Fitting a nanobody to a HicB-like antitoxin

A surface that mixes oily side chains with exposed charges asks two things of a binder: it must cover the nonpolar patches closely, and it must leave each charged group with either water or a polar partner. The site on this target, a bacterial HicB-like antitoxin domain-containing protein, posed that problem. Its strands carried acidic residues alongside isoleucine and cysteine, while a helix presented valine, leucine and tyrosine.

The target sequence was: MKKERYVFPAIFTFDDDGITIEFPDLPGCISCADTLDEAVKNAKEVLGLYLWSMEKDNEQIPEPTPVNNLKLEQNQIPMLIEVWMPLVRHEMDNKAVKKTLTIPQWLNMLAEKHNINFSQVLQEALKDKLGIKDYKHN

The starting binder, a nanobody of 118 residues, was: QVQLVESGGGLVQPGGSLRLSCAASGFTLRKDAMIWVRQAPGKGPEWIAYIVLSSTKFRDDSTKGRFTISRDNAKNTLYLQMTSLKPEDTALYYCARDGSWLIGPEYRGPGTQVTVSS

Modelled complex:
Amino acid sequence: MKKERYVFPAIFTFDDDGITIEFPDLPGCISCADTLDEAVKNAKEVLGLYLWSMEKDNEQIPEPTPVNNLKLEQNQIPMLIEVWMPLVRHEMDNKAVKKTLTIPQWLNMLAEKHNINFSQVLQEALKDKLGIKDYKHN
Amino acid sequence: QVQLVESGGGLVQPGGSLRLSCAASGFTLRKDAMIWVRQAPGKGPEWIAYIVLSSTKFRDDSTKGRFTISRDNAKNTLYLQMTSLKPEDTALYYCARDGSWLIGPEYRGPGTQVTVSS
Repeated sequence: MKKERYVFPAIFTFDDDGITIEFPDLPGCISCADTLDEAVKNAKEVLGLYLWSMEKDNEQIPEPTPVNNLKLEQNQIPMLIEVWMPLVRHEMDNKAVKKTLTIPQWLNMLAEKHNINFSQVLQEALKDKLGIKDYKHN
Repeated sequence: QVQLVESGGGLVQPGGSLRLSCAASGFTLRKDAMIWVRQAPGKGPEWIAYIVLSSTKFRDDSTKGRFTISRDNAKNTLYLQMTSLKPEDTALYYCARDGSWLIGPEYRGPGTQVTVSS
């Protein structure tokens, strides 16, 4: 049971050096931008990532504060930010992850000499160990 | 290409002070929201403080009174000045940009260990 859509209020703070983006209900969910258009885009991105991380860690996602309950300064405006979680989950499932590994030098030299694609070999070995078939793509 | 490298950790007695540094390369630190995060043994990551443009914010008042976050844009370096350290501050401290600390350990620096004990 996964909720598909969330709407959270963001507070946009306008200063001479740009726009700060904060989510009062989600501590540490922050971003910034130089323009309003960019700020809306960045707000959606960071909100999606934050909620995805909470889902991954089985954290309780809080109820959004009603917009009319926000306390705002003169240079602040509220922005309702909507994210569609199926898209965020799909993007995160396909995101490549860097891994730093150590292998014996003789093996590394041989593999490089034969132009071995380390990433592809590692992925194939992991899928084999996990019993996963590659029906999707390499 | 983007890289964050923390330094300045160590073993310190309660009440002591440390200044952590986070050297950034591959991007301009001034243009991002920068955040200090810590992870104690057996616990999930916990944000401590962030700096966005000219503004700073701390997660709670206890660290706000003891820690100071700053950055030097000419050196492309983020700092966390810690004072009055307590055993509960023992953790791996790392820096991150924007929400990248939420994705996984590969999107943050390797961290610098702070150990506070007698």

Residues were numbered sequentially along each chain, without an antibody numbering scheme. All structures and binding outcomes described here were predicted by computation, and none was measured.

At the start, all three of the binder's variable loops, the CDRs, met the target. A33 in CDR1 lay against target I30 and S31. In CDR2, V52 and L53 covered the target stretch from D17 to T20, while binder Y50 and K57 made polar contacts with target E22. In CDR3, L102 and I103 rested on the helix. Framework residue W47 leaned on target P27 and G28. Each mutant was made from the best design so far, called the working design, and compared with it.

E106D shortened an acidic side chain in CDR3, where the glutamate had rested against target V97. The predicted effect on binding was unfavorable, and the starting design was retained. The mutant could not be placed on the target with confidence. Aspartate may have been too short to keep the contact, but no reliable structure supported that idea.

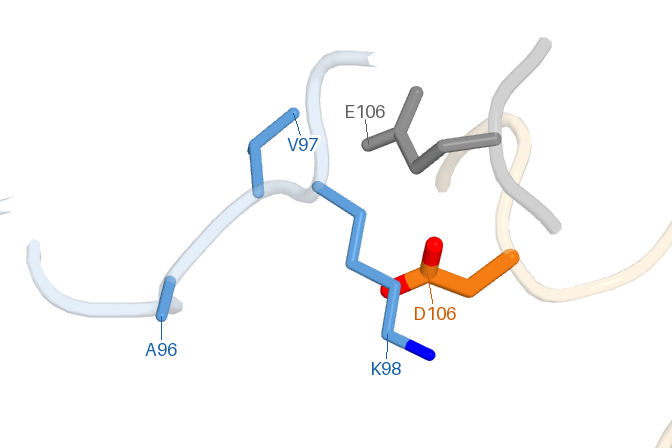
E106D is overlaid on the earlier design's pose near target A96, V97 and K98, with the old side chain gray, the new one orange and target residues blue. Throughout, dashed lines are the polar contacts of just the one model drawn; the text counts only contacts that most of the models share.

D32H replaced a CDR1 aspartate that only grazed target C32. This mutant was predicted to be a stronger binder and became the working design. Histidine made the same marginal contact, so the contacts did not explain the gain. One possibility was that removing a negative charge helped near an acidic part of the target.

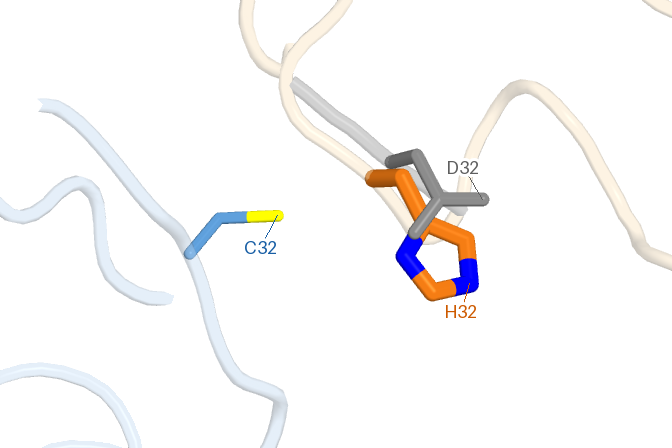
D32H is shown beside target C32.

S55R put a long, positively charged side chain in CDR2, where serine had scarcely reached target D15. With S55R, the modelled complex seemed more tightly bound, and the mutation was carried forward. Arginine formed a salt bridge with target D15 and lay against target T13. Its length probably let it reach a carboxylate that serine could not engage.

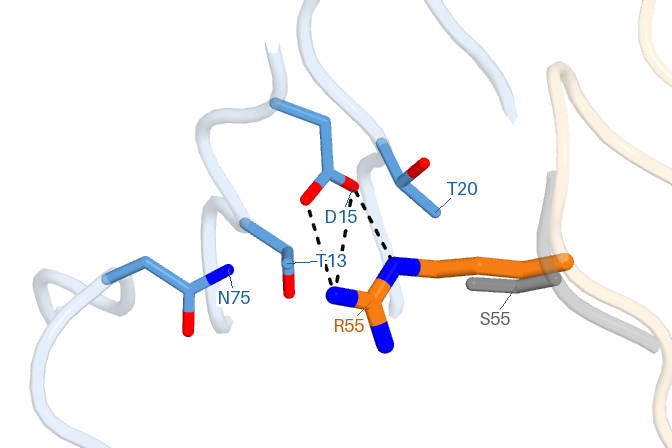
S55R is shown with target T13, D15, T20 and N75.

A33V enlarged the CDR1 alanine that sat against target I30. The computed effect on binding was neutral, so alanine stayed. Valine touched target S31 and C32 as well as I30. There seemed to be room for a small branched group, although the wider contact brought no evident benefit.

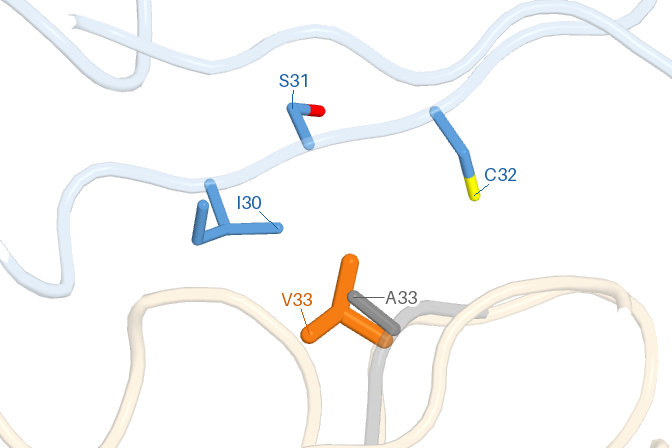
A33V is shown with target I30, S31 and C32.

K31I exchanged a CDR1 lysine, which brushed target C32, for a branched hydrophobic residue. The mutant was predicted to bind more weakly than the working design and was set aside. Isoleucine also just brushed that cysteine, leaving the loss unexplained by contacts. It may have given up a useful positive charge without burying any nonpolar surface in return.

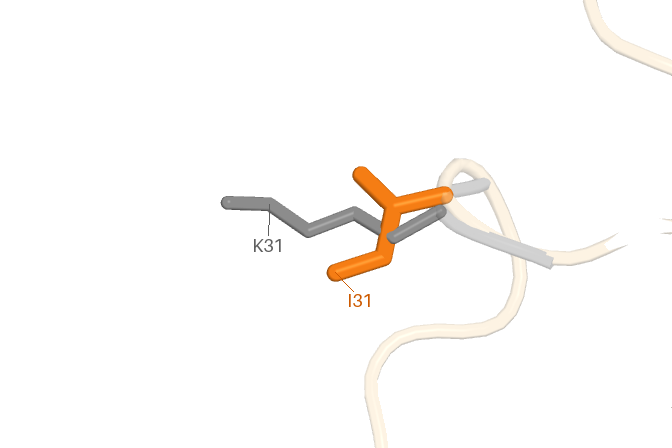
K31I is shown with no target residue near enough to be drawn.

R30S removed a CDR1 arginine that had no lasting contact with the target. The complex seemed just as tightly bound in the prediction, and arginine was retained. Serine found no partner either, although binder K31 gained a salt bridge with target D34. The arginine side chain therefore appeared dispensable.

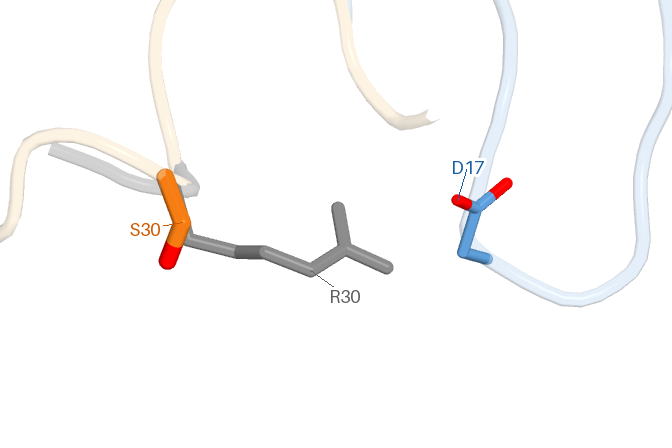
R30S is shown near target D17.

I103F introduced an aromatic ring in CDR3. The isoleucine had touched target L49, M92 and K95, and its backbone had hydrogen-bonded to target K56. The prediction for binding was unfavorable, so isoleucine stayed. Phenylalanine kept target L49 and M92 and reached W52, but lost both lysine contacts, and binder S54 lost a hydrogen bond to target D17. The rigid ring may have needed a different seating of the loop.

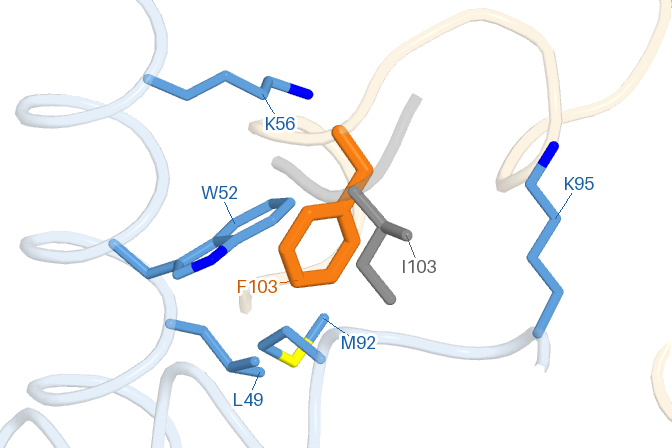
I103F is shown among target L49, W52, K56, M92 and K95.

L102I moved the branch point of a CDR3 leucine that lay across target L49, Y50 and S53. This mutant was a weaker predicted binder than the working design and was not kept. Isoleucine retained target Y50 and S53, with a new backbone hydrogen bond to the serine, but left L49. Binder W101 and Y107 gained hydrogen bonds, whereas binder W47 lost its bond to target P27, and binder I103 came away from target M92 and K95. Branching closer to the backbone probably disturbed the packing more than the new bonds could repay.

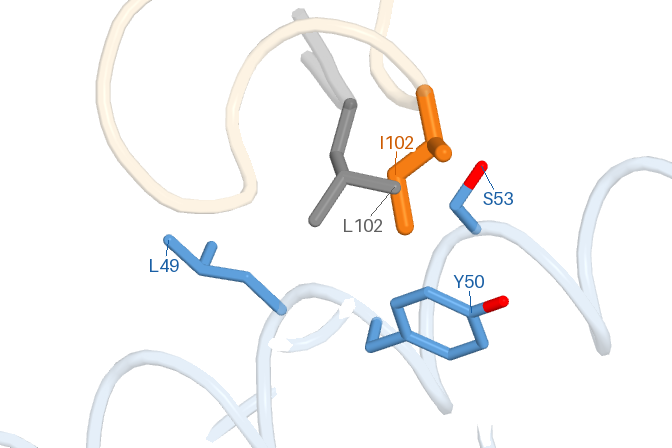
L102I is shown against target L49, Y50 and S53.

R30W placed a bulky indole at the CDR1 position where arginine had no regular target partner. The modelled complex seemed far more loosely bound, and the mutation was dropped. Tryptophan made no lasting contact itself. Elsewhere, binder S54, L102 and I103 lost contacts with target D17, L49 and K95, respectively, while binder W101 and L102 gained hydrogen bonds. Since serine had been tolerated here, an indirect effect of the large ring was a likelier cause than the missing charge.

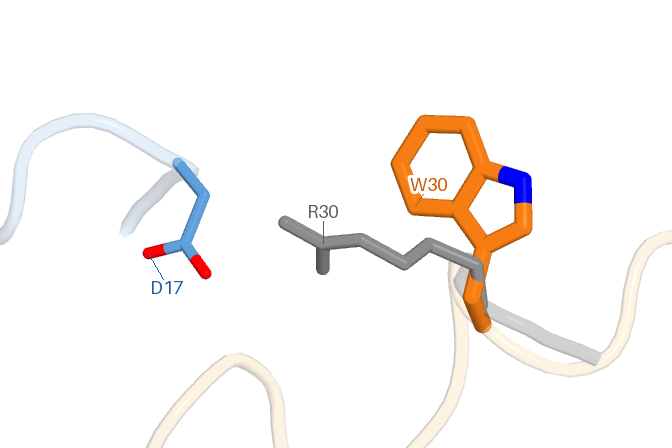
R30W is shown near target D17.

L53I reshaped a CDR2 leucine that covered target D17, G18, I19 and C32. Its predicted effect on binding was neutral, and leucine remained. Isoleucine touched target D15, G18 and I19. Binder R55 traded its salt bridge with target D15 for bridges with target E22 and E73, while binder S54 and K57 lost polar contacts. The gains and losses may simply have balanced on a surface with several acidic partners.

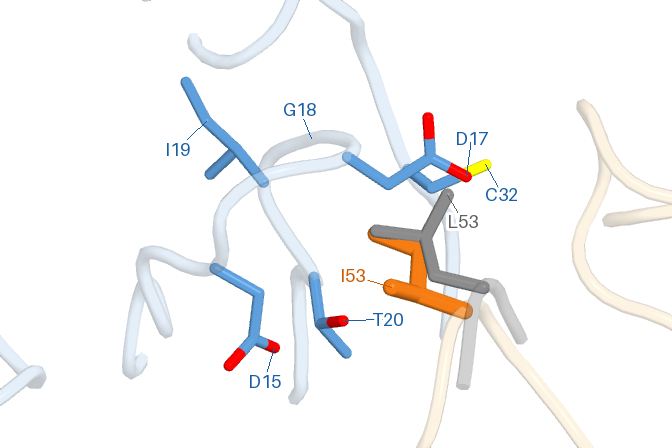
L53I is shown with target D15, D17, G18, I19, T20 and C32.

G99L added a side chain to a CDR3 glycine that made only glancing contact with target V46 and L49. The mutant was predicted to bind more strongly and became the working design, with H32 and R55 already in place. Leucine settled against target C29, V46 and Y50, although binder K57 lost its salt bridge with target E22. It probably filled a nonpolar space that glycine had left open, and that burial appeared to outweigh the lost charge pair.

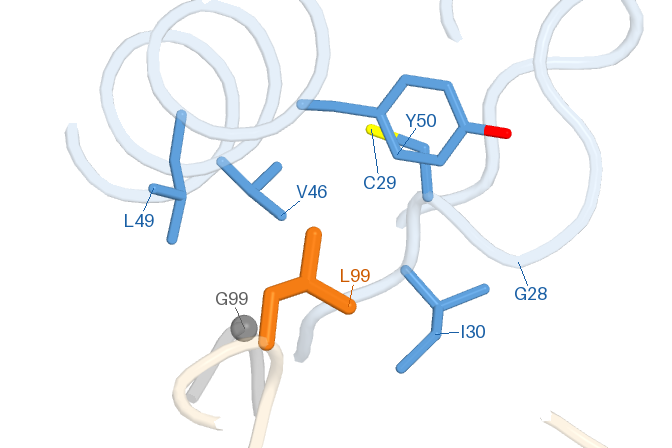
G99L is shown with target G28, C29, I30, V46, L49 and Y50.

I103L substituted an isomer for the CDR3 isoleucine that touched target L49, M92 and K95 and hydrogen-bonded through its backbone to target K56. The computed complex seemed just as tightly bound, and the working design was unchanged. Of those partners, leucine kept only L49. Taken with I103F, this suggested that a moderate aliphatic shape mattered more here than preserving every contact.

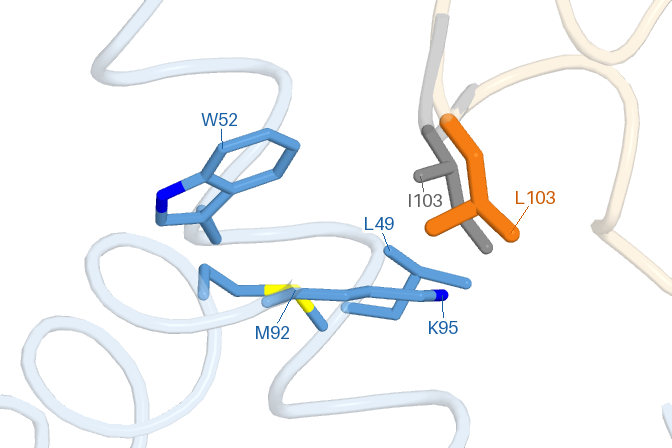
I103L is shown with target L49, W52, M92 and K95.

A33L lengthened the CDR1 side chain that rested on target I30. The predicted effect on binding was strongly unfavorable, and alanine was kept. Leucine still touched target I30, and binder E106 gained contact with target K98, but binder L99 came away from target C29 and Y50. The extra length probably crowded the interface and spoiled packing nearby.

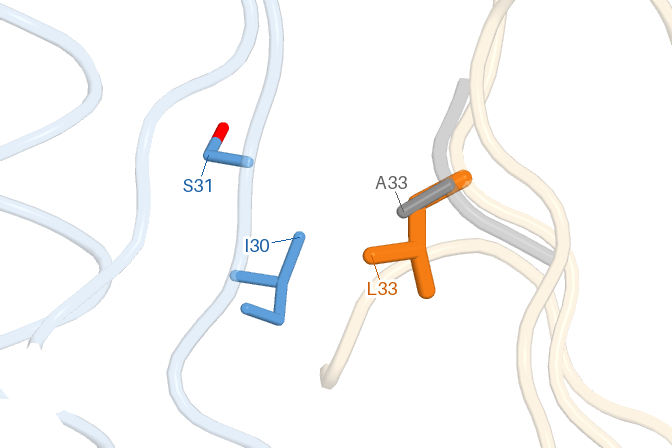
A33L is shown with target I30 and S31.

L102S put a small polar residue in place of the CDR3 leucine, which now lay on target Y50 and S53. This mutant was predicted to be a far weaker binder than the working design and was discarded. Serine only skimmed target S53 and K56, and binder I103 lost contact with target M92, although binder K57 regained its bridge to target E22. The loss of nonpolar cover over the helix was the likely cost.

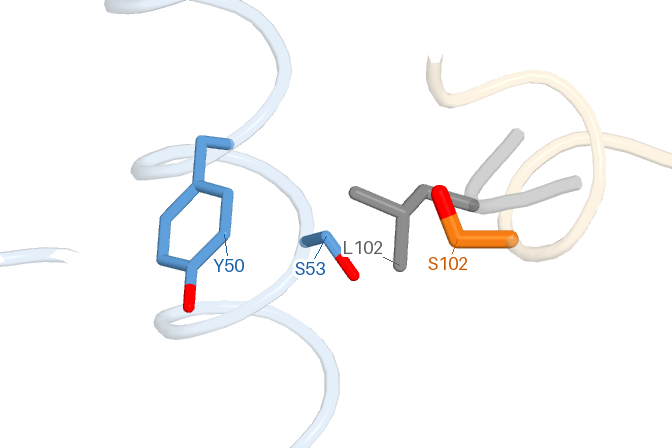
L102S is shown with target Y50 and S53.

A33W brought the largest side chain to the CDR1 position where alanine met target I30. With A33W, the modelled complex seemed much more loosely bound, so alanine again stayed. Tryptophan touched target I30 and hydrogen-bonded to its backbone, but binder W47 lost its packing against target P27 and G28, and binder L99 exchanged target C29 for L49. With valine tolerated and both larger residues costly, this position appeared to have a size limit.

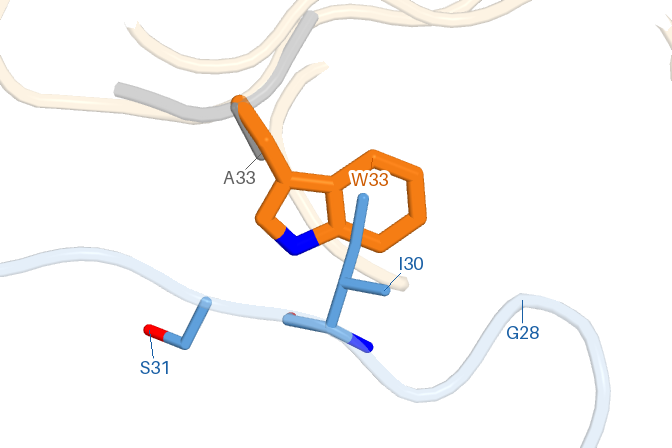
A33W is shown with target G28, I30 and S31.

S54N replaced a CDR2 serine that hydrogen-bonded to target D17 through both its backbone and its side chain. The predicted effect on binding was neutral, and serine was retained. Asparagine hardly touched target D17, but binder R30 formed a salt bridge with it, and binder R55 switched from target D15 to E22. The arginines may have compensated for the lost hydrogen bonds.

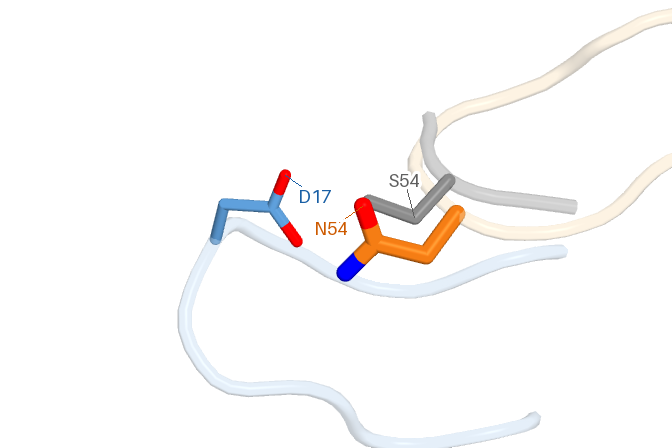
S54N is shown beside target D17.

L102Y set an aromatic ring where the CDR3 leucine met target Y50 and S53. The mutant was predicted to bind far more weakly than the working design and was not adopted. Tyrosine kept both partners and added a backbone hydrogen bond to target S53, so the contacts alone did not account for the loss. Together with the isoleucine and serine results, it suggested that this spot needed leucine's particular size and shape.

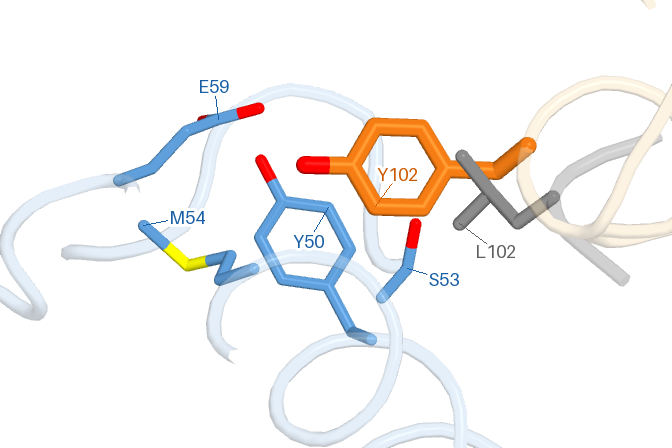
L102Y is shown with target Y50, S53, M54 and E59.

The best design overall was D32H+S55R+G99L. It was predicted to bind far better than the starting nanobody, and its interface was modelled with confidence.

Its sequence was: QVQLVESGGGLVQPGGSLRLSCAASGFTLRKHAMIWVRQAPGKGPEWIAYIVLSRTKFRDDSTKGRFTISRDNAKNTLYLQMTSLKPEDTALYYCARDLSWLIGPEYRGPGTQVTVSS

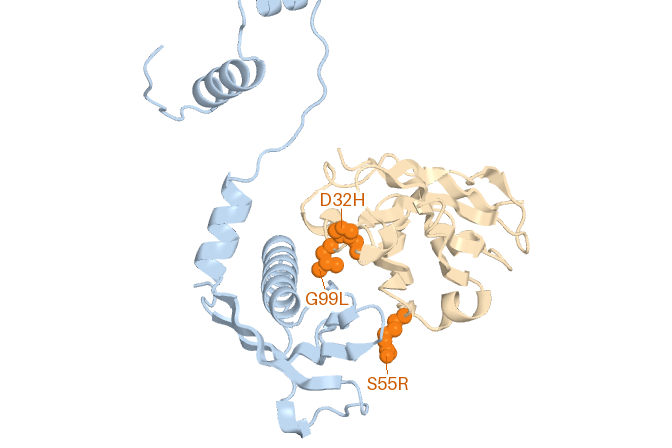
The whole final complex is shown with the target pale blue, the binder pale orange and the side chains of D32H+S55R+G99L as orange spheres.

For this target, the predictions favored aliphatic CDR3 side chains against the helix. Binder position 99 did better with leucine than glycine, reaching target C29, V46 and Y50. Position 102 preferred leucine to every alternative tried, and position 103 accepted isoleucine or leucine over target L49, while phenylalanine fared worse. Over target I30, which binder I35 and Y50 also covered, position 33 needed to stay as small as alanine or valine. Binder W47 extended this packing to target P27 and G28.

Toward the acidic strands and loop, the predictions favored arginine at binder position 55, within reach of target D15. In CDR1 they favored histidine over aspartate at 32 and lysine over isoleucine at 31. Binder positions 53 and 54 tolerated conservative changes, and the salt bridges around them could switch partners. The changes most clearly to avoid were bulk at binder position 33, tryptophan at 30, and serine or tyrosine at 102, where new contacts did not prevent large losses in predicted binding.